Engineer: A loop methionine of gluconokinase, our target, lies against a cluster of hydrophobic side chains from an 88-residue helical minibinder.

The target: MSTAPSQPQFEPARIIIVMGVSSSGKSTIGAALGRALHAPFLDGDKYHPEANVEKMRNGIPLTDEDRWPWLEALSAALVEAAEKKNVAVGACSALRKTYRDFITEKAGEPVLFVYLDGSRDVIGERMAKRHHEYMPTSLLDSQFATLEVPDPDTENVLKVPVTDPVNRIVTTVTAALPQHKSFKRWQ

The starting binder: QASDDFWNDDNSPALNRIVRELAEEFRKQGIDLSEDRIRESLKEKGSPFEYYSEYIDEEVIGKIFGFTEEQRKKYAEGVRREREAAEQ

Backbone model:
Amino acid sequence: MSTAPSQPQFEPARIIIVMGVSSSGKSTIGAALGRALHAPFLDGDKYHPEANVEKMRNGIPLTDEDRWPWLEALSAALVEAAEKKNVAVGACSALRKTYRDFITEKAGEPVLFVYLDGSRDVIGERMAKRHHEYMPTSLLDSQFATLEVPDPDTENVLKVPVTDPVNRIVTTVTAALPQHKSFKRWQ
Amino acid sequence: QASDDFWNDDNSPALNRIVRELAEEFRKQGIDLSEDRIRESLKEKGSPFEYYSEYIDEEVIGKIFGFTEEQRKKYAEGVRREREAAEQ
């Protein structure tokens, strides 16, 4: 096993989570990865317990205590999907390290985070080019203030430029997955 | 903990820009909220982005910023009009 944190290690993982700020493309990339890997894609936003959904619909912000049951449910669903299909792909903003650590702990196995890496300006331009907007793109500043950029030297993360074409991101991620001899001829 | 205190930094240029731009966006929709009111809402409720896009709509935005019923109606109508124009 790797000797983190003194040496960067890319641990083999069958659970992949696409992460990043709002509007970075998590669902688009996650769905594309799921198709390429013949793996289920689980959108993390759909795993909030009803209590969280109720708070949000009433304009009540979530606390971290609200997030732990959500992240545990997502982790459990990803493990179950990976047991059935050998690989599972999730989408979750996962902006803070403590959230990423919690997901990995609850999964009980390595998780590869795919960080959609883009500057505030690049992601803001993408957000603004979508026609309708409720809110100014400057609100992304709060997302970037929350973001603790994952460090490949200490975390199991693959950073990919948000500006890369979807197919290149998929190729980069699939090339980084562990190769096992027993999977060699499944096509 | 600095990212957790983003909304409480009254001297932040980034926060000041957000508040000004929200006031401008609401004003476009006929809603005249002071910058102090918007700042208070953000301190208490965070931004709409913290509510995940699946669960946020014009009604939730009104709850976040404390719109009156008349203001909520104006906002919903304005957003609907802009959405319809963009789909043309």
């Amino acid at each position: 096993m790797s000797t983190a944190p003194s040496q960067p290690q890319f641990e083999p993982a069958r659970i992949i989570i696409v992460m990043g700020v709002s509007s970075s493309g998590k669902s688009t990339i996650g769905a594309a990865l799921g198709r390429a890997l013949h793996a289920p894609f689980l959108d993390g936003d759909k795993y909030h317990p009803e209590a969280n959904v109720e708070k949000m619909r009433n304009g009540i912000p979530l606390t971290d205590e609200d997030r732990w049951p959500w992240l545990e449910a997502l982790s459990a669903a990803l493990v179950e999907a990976a047991e059935k299909k050998n690989v599972a792909v999730g989408a979750c903003s996962a902006l803070r390290k403590t959230y990423r650590d919690f997901i990995t702990e609850k999964a009980g196995e390595p998780v590869l985070f795919v960080y959609l890496d883009g500057s505030r300006d690049v992601i803001g331009e993408r957000m603004a080019k979508r026609h309708h907007e409720y809110m100014p793109t400057s609100l992304l500043d709060s997302q970037f203030a929350t973001l603790e950029v994952p460090d490949p030297d200490t975390e199991n993360v693959l950073k990919v430029p948000v500006t890369d074409p979807v197919n290149r991101i998929v190729t980069t991620v699939t090339a980084a997955l562990p190769q096992h001899k027993s999977f060699k001829r499944w096509q | 903990q600095a990212s957790d205190d983003f909304w409480n930094d009254d001297n932040s240029p980034a926060l000041n820009r957000i508040v000004r731009e929200l006031a401008e966006e609401f004003r476009k929709q006929g809603i005249d909220l002071s910058e102090d009111r918007i700042r208070e809402s953000l301190k208490e409720k965070g931004s709409p982005f913290e509510y995940y896009s699946e669960y946020i709509d014009e009604e939730v935005i009104g709850k976040i910023f404390g719109f009156t019923e008349e203001q909520r109606k104006k906002y919903a109508e304005g957003v609907r009009r802009e959405r319809e124009a963009a789909e043309q």

What surrounds that methionine?

Analyst: Target Met135 sits between Tyr134 and Pro136. The site also takes in the helix carrying Leu139 and Asp141, and the stretch from Met56 to Pro61. Every structure and binding effect we discuss is computed, not measured. Each variant makes swaps in the parent sequence, meaning the best binder so far.

Engineer: What happens with Tyr51Val, Tyr55Glu and Tyr75Phe?

Analyst: The variant comes out far behind in the prediction, with no reliable pose. In the parent, these tyrosines hydrogen-bond to the target backbone at Gly59, Asp45 and Tyr134, respectively, and the first two also cover target Met56. Losing rings and hydroxyls together may be too much.

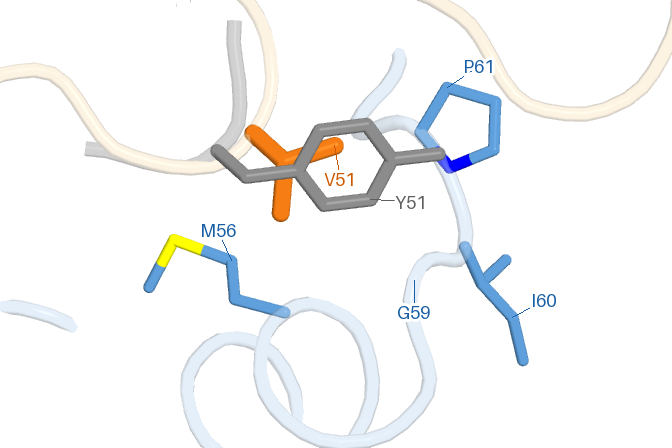
Tyr51Val near target Met56, Gly59, Ile60 and Pro61, with the old side chain gray, the new one orange and target residues blue. Each close-up shows one of several predicted models, with close polar atoms joined by dashes; only those that persist from model to model count as bonds in the text.

Engineer: And Leu22His, Glu44Met and Arg83Thr?

Analyst: A much poorer predicted binder, whose placement is uncertain. Leu22, on binder helix 2, normally rests on target Met135 and Pro136, which probably suit a polar histidine less. Binder Arg83 lies against target His132, while Glu44 only grazes target Pro61.

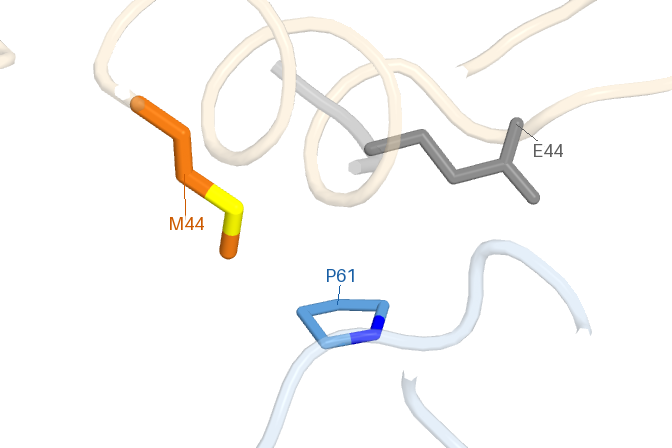
Glu44Met beside target Pro61, overlaid on the parent's pose.

Engineer: How about Phe26Arg, Glu44Arg and Glu58Asp?

Analyst: That falls far behind in the prediction and finds no convincing fit. Binder Phe26 also contacts target Met135, so arginine would bring charge into a greasy patch. The other two positions hardly reach the target, making Phe26Arg the likeliest cause.

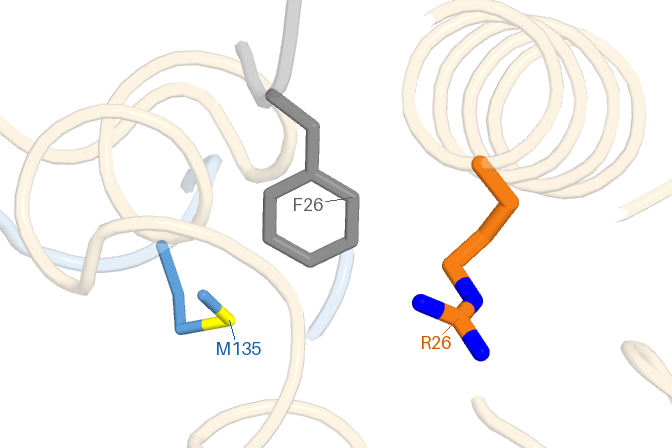
Phe26Arg beside target Met135, overlaid on the parent's pose.

Engineer: Ser3Trp, Glu54Gln and Tyr75Val?

Analyst: Predicted binding is much poorer, and the pose is unresolved. Valine cannot reproduce the hydrogen bond from Tyr75, on binder helix 5, to the backbone of target Tyr134. Binder Ser3 and Glu54 make only glancing contact, though tryptophan's bulk could matter too.

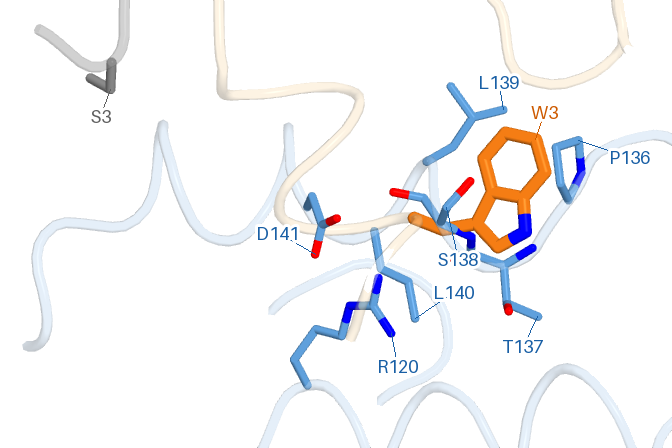
Ser3Trp overlaid on the parent's pose, with target Arg120, Ser138 and Asp141.

Engineer: What do Glu21Met, Pro48Val and Tyr75Arg do?

Analyst: They leave the variant far behind in the prediction, without a trustworthy pose. Methionine cannot keep binder Glu21's hydrogen bond to target Ser138. The proline against target Met135 and the tyrosine at target Tyr134 also go, so the causes cannot be separated.

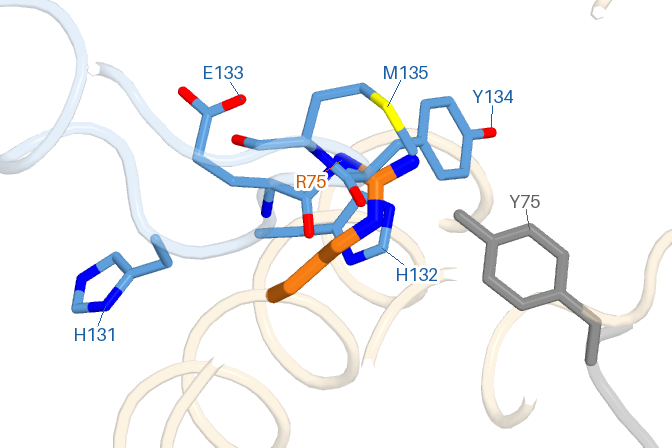
Tyr75Arg by the target loop from His131 to Met135, overlaid on the parent's pose.

Engineer: And Trp7Gln, Arg17Lys and Ala86Ser?

Analyst: This is a far poorer predicted binder with no clear placement. In the parent, Trp7 leans on target Ser142, Arg17 forms a salt bridge with target Asp141, and Ala86 meets target His131. Lysine keeps the charge, so its shorter reach or the missing tryptophan ring may be responsible.

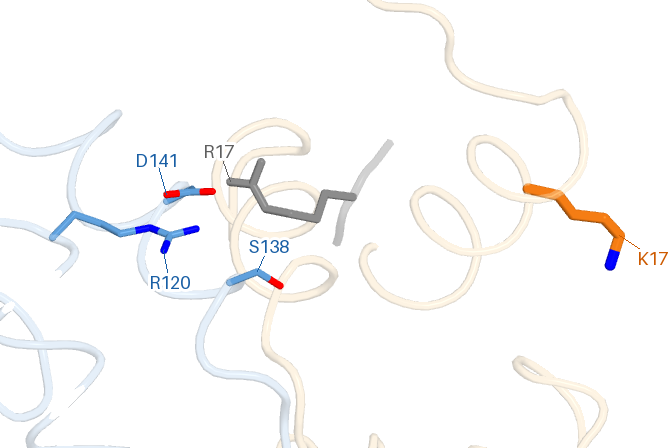
Arg17Lys near target Arg120, Ser138 and Asp141, overlaid on the parent's pose.

Engineer: What about Pro48Phe, Phe49Asn and Val60Tyr?

Analyst: The prediction puts it far behind, and no dependable pose emerges. Phe49, on binder helix 3, nestles among target Met127, Leu139, Leu140 and Gln143, a mostly hydrophobic patch that asparagine probably serves badly. The new rings might also crowd target Met135 and Arg57.

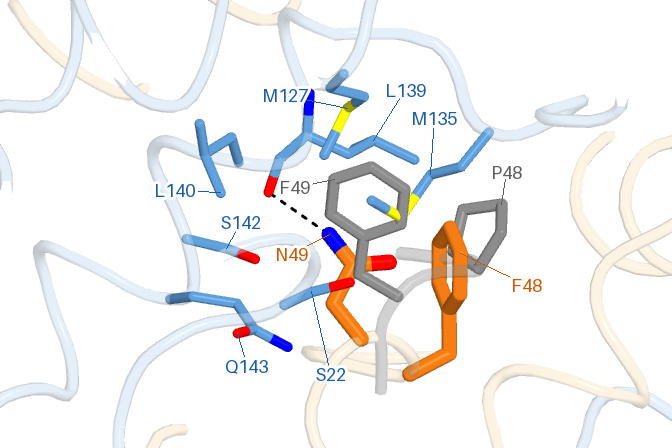
Phe49Asn and Pro48Phe with target Met127, Met135, Leu139 and Leu140.

Engineer: Ser3Trp, Tyr55His and Arg83Asn?

Analyst: It comes out behind in the prediction. In the binder's loop, His55 loses tyrosine's hydrogen bond to target Asp45 and its packing against Val53 and Met56. Binder Asn83 only brushes target His132. New contacts, including binder Trp3 on target Pro61 and a salt bridge from binder Glu54 to target Lys26, apparently fail to compensate.

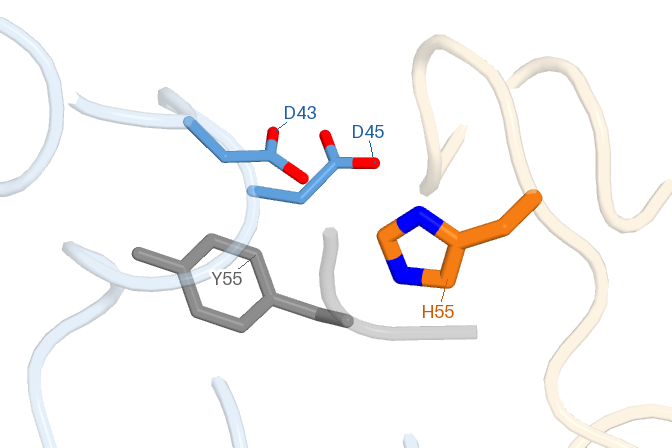
Tyr55His near target Asp43 and Asp45, with the parent overlaid on the new pose.

Engineer: How do Asp4Ile, Glu54Phe and Lys63Arg fare?

Analyst: They make a much poorer predicted binder that cannot be placed reliably. Lys63, on binder helix 4, hydrogen-bonds to target Asn58 and the Arg57 backbone, where arginine's broader tip may fit badly. The other swaps replace acids that have little target contact.

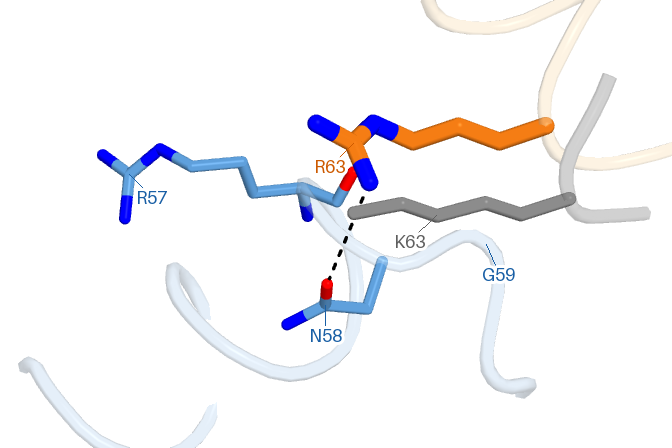
Lys63Arg beside target Arg57, Asn58 and Gly59.

Engineer: And Lys45His, Tyr51Glu and Val60Thr?

Analyst: About level in the prediction, so the parent sequence stays. Binder His45 keeps the hydrogen bond to target Gly59's backbone, and Thr60 adds one to target Arg57's. Binder Glu51 trades its contacts around target Met56 and Pro61 for a salt bridge with Arg67. In this company, the ring at position 51 seems dispensable.

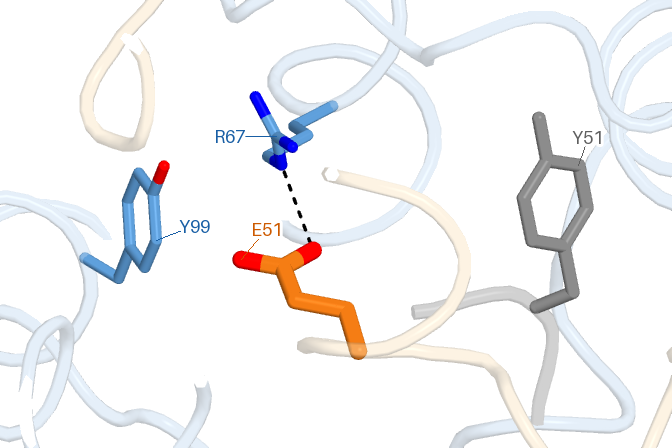
Tyr51Glu with target Arg67 and Tyr99, the parent overlaid on the new pose.

Engineer: What of Ala14Val, Ile18Val and Ala86Thr?

Analyst: That variant lands far behind in the prediction, its pose undetermined. On binder helix 2, Ala14 meets target Asp141, and Ile18 meets target Ser138 and Leu139. Enlarging one while shortening the other may spoil the fit, and valine and threonine suit helices less than alanine does.

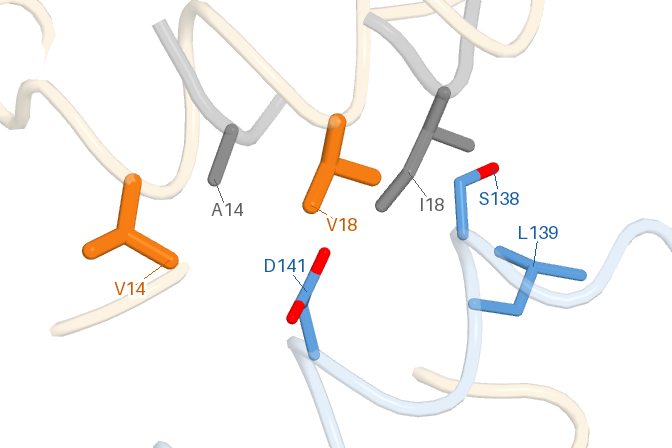
Ile18Val and Ala14Val by target Ser138, Leu139 and Asp141.

Engineer: Leu22Val, Tyr51Phe and Val60Tyr?

Analyst: Predicted binding is far poorer, with no credible pose. Phenylalanine lacks the hydroxyl for bonding to target Gly59, but the Glu51 variant tolerates losing that bond. Suspicion therefore falls more on shortened reach toward target Met135 and Pro136, or extra bulk at target Arg57.

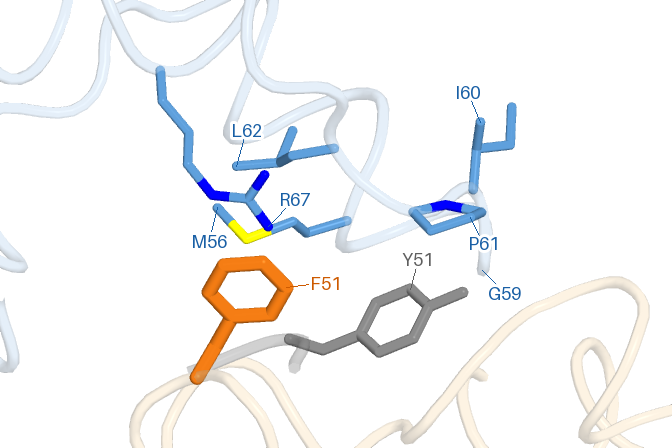
Tyr51Phe near target Met56, Gly59 and Pro61, overlaid on the parent's pose.

Engineer: How about Phe6His, Ala14Glu and Tyr75Ile?

Analyst: It comes out far behind in the prediction and has no settled placement. Glutamate at binder position 14 would face target Asp141, plausibly repelling it. The swaps also remove binder Tyr75's hydrogen bond and put a more polar ring against target Asp141, Ser142 and Ala145.

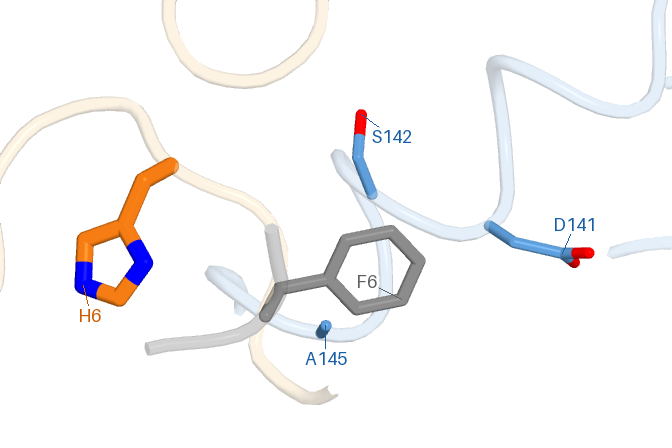
Phe6His by target Asp141, Ser142 and Ala145, overlaid on the parent's pose.

Engineer: And Glu50Asp, Ser53Met and Glu54Asp?

Analyst: This comes out ahead in the prediction and becomes the parent sequence. Previously without steady contact, binder position 50 now grazes target Met56 and Gln143, and position 53 grazes target Asp45. Position 54 loses its light touch on target Lys46. Binder Pro48 gains target Leu139, while binder Tyr52 and Tyr55 lose some packing. These contacts do not clearly explain the gain.

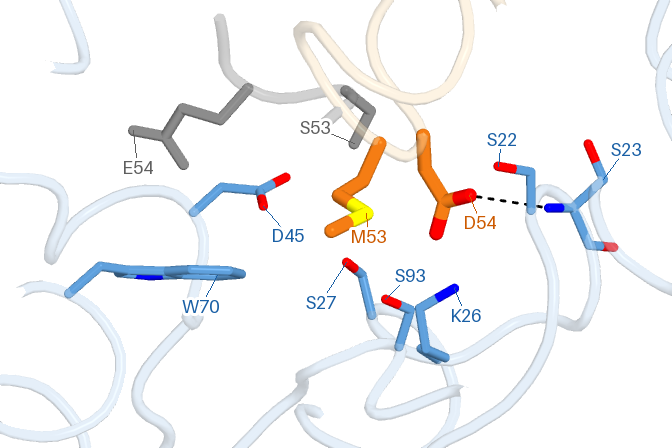
Glu54Asp and Ser53Met near target Ser22, Lys26 and Asp45, with the old binder overlaid on the new pose.

Engineer: What happens with Gln29Phe, Pro48Leu and Tyr52Asn?

Analyst: The result is a better predicted binder, and all three swaps join the parent sequence. The pose shifts: where binder Pro48 touches target Met135 and Leu139, leucine instead lies on Met56, Gly59 and Pro61, a largely nonpolar surface. Binder Asp50 gains a hydrogen bond to target Ser142, and Phe49's backbone gains one to target Gln143, though binder Leu22 leaves target Met135. Binder Phe29 has no steady contact, and Asn52, like the tyrosine it replaces, has little. Leucine may drive the shift, but no variant isolates it.

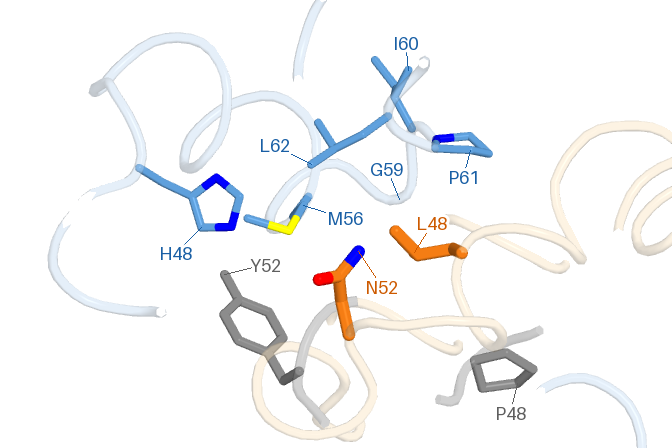
Pro48Leu and Tyr52Asn near target Met56, Gly59 and Pro61, with the old binder overlaid on the new pose.

Engineer: Gln1Tyr, Met53His and Ile61Met?

Analyst: The variant falls far behind in the prediction. In the shifted parent, Met53 sits among target Ser22, Met127, Leu139 and Leu140. Histidine hydrogen-bonds to target Ser22 and Gln143 but abandons Met127 and both leucines, probably a poor exchange. Binder position 61 also moves from target Met135 to Pro136, while position 1 still lacks steady contact.

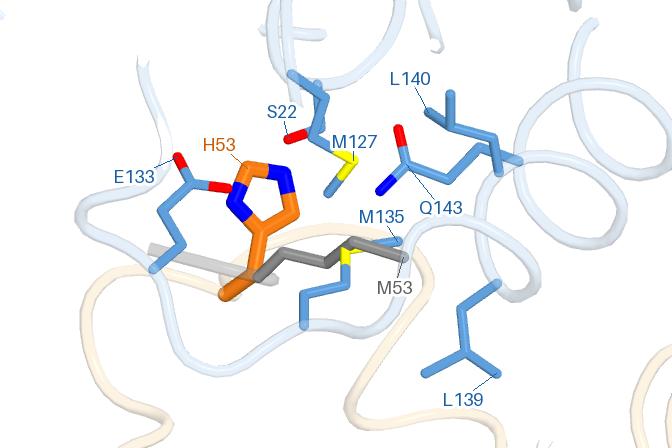
Met53His among target Ser22, Met127, Leu139, Leu140 and Gln143.

Engineer: Which design is best overall?

Analyst: The one carrying Gln29Phe, Pro48Leu, Glu50Asp, Tyr52Asn, Ser53Met and Glu54Asp. It is a far better predicted binder than the start, with a confidently modelled interface.

Its sequence: QASDDFWNDDNSPALNRIVRELAEEFRKFGIDLSEDRIRESLKEKGSLFDYNMDYIDEEVIGKIFGFTEEQRKKYAEGVRREREAAEQ

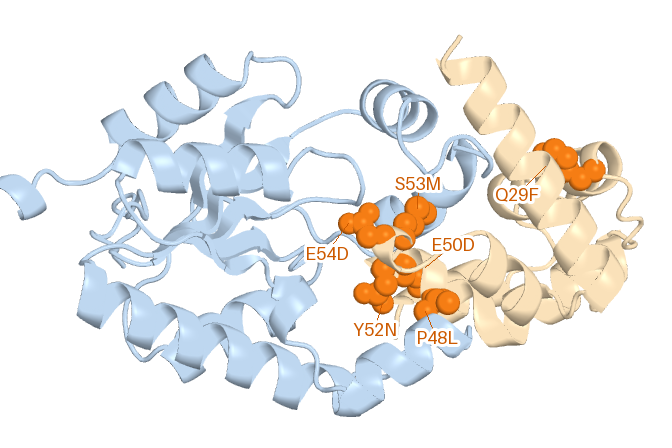
The final complex, with the target pale blue, the binder pale orange and side chains that differ from the start as orange spheres.

Engineer: So what does this target want from a binder?

Analyst: The predictions favor hydrophobic cover, though every position is judged from grouped swaps. Binder Met53, Phe49 and Ile18 cover the patch around target Leu139. Binder Leu48 and Tyr55 cover target Met56, Ile56 and Ile61 meet target Met135, and Tyr75 and Val79 meet target Tyr134. The binder's aromatic Phe6 and Trp7 rest on target Ser142, while its Tyr51 now lies by target Arg67 and Tyr99.

They also favor matched polar partners: binder Arg17 for target Asp141, Glu21 for target Ser138, Asp50 for target Ser142 and Lys63 for target Asn58. They tend to disfavor polar replacements at binder positions 22, 26, 49 and 53, an acid facing target Asp141, a bulky ring at position 60, and giving up the binder's Tyr55 or Tyr75.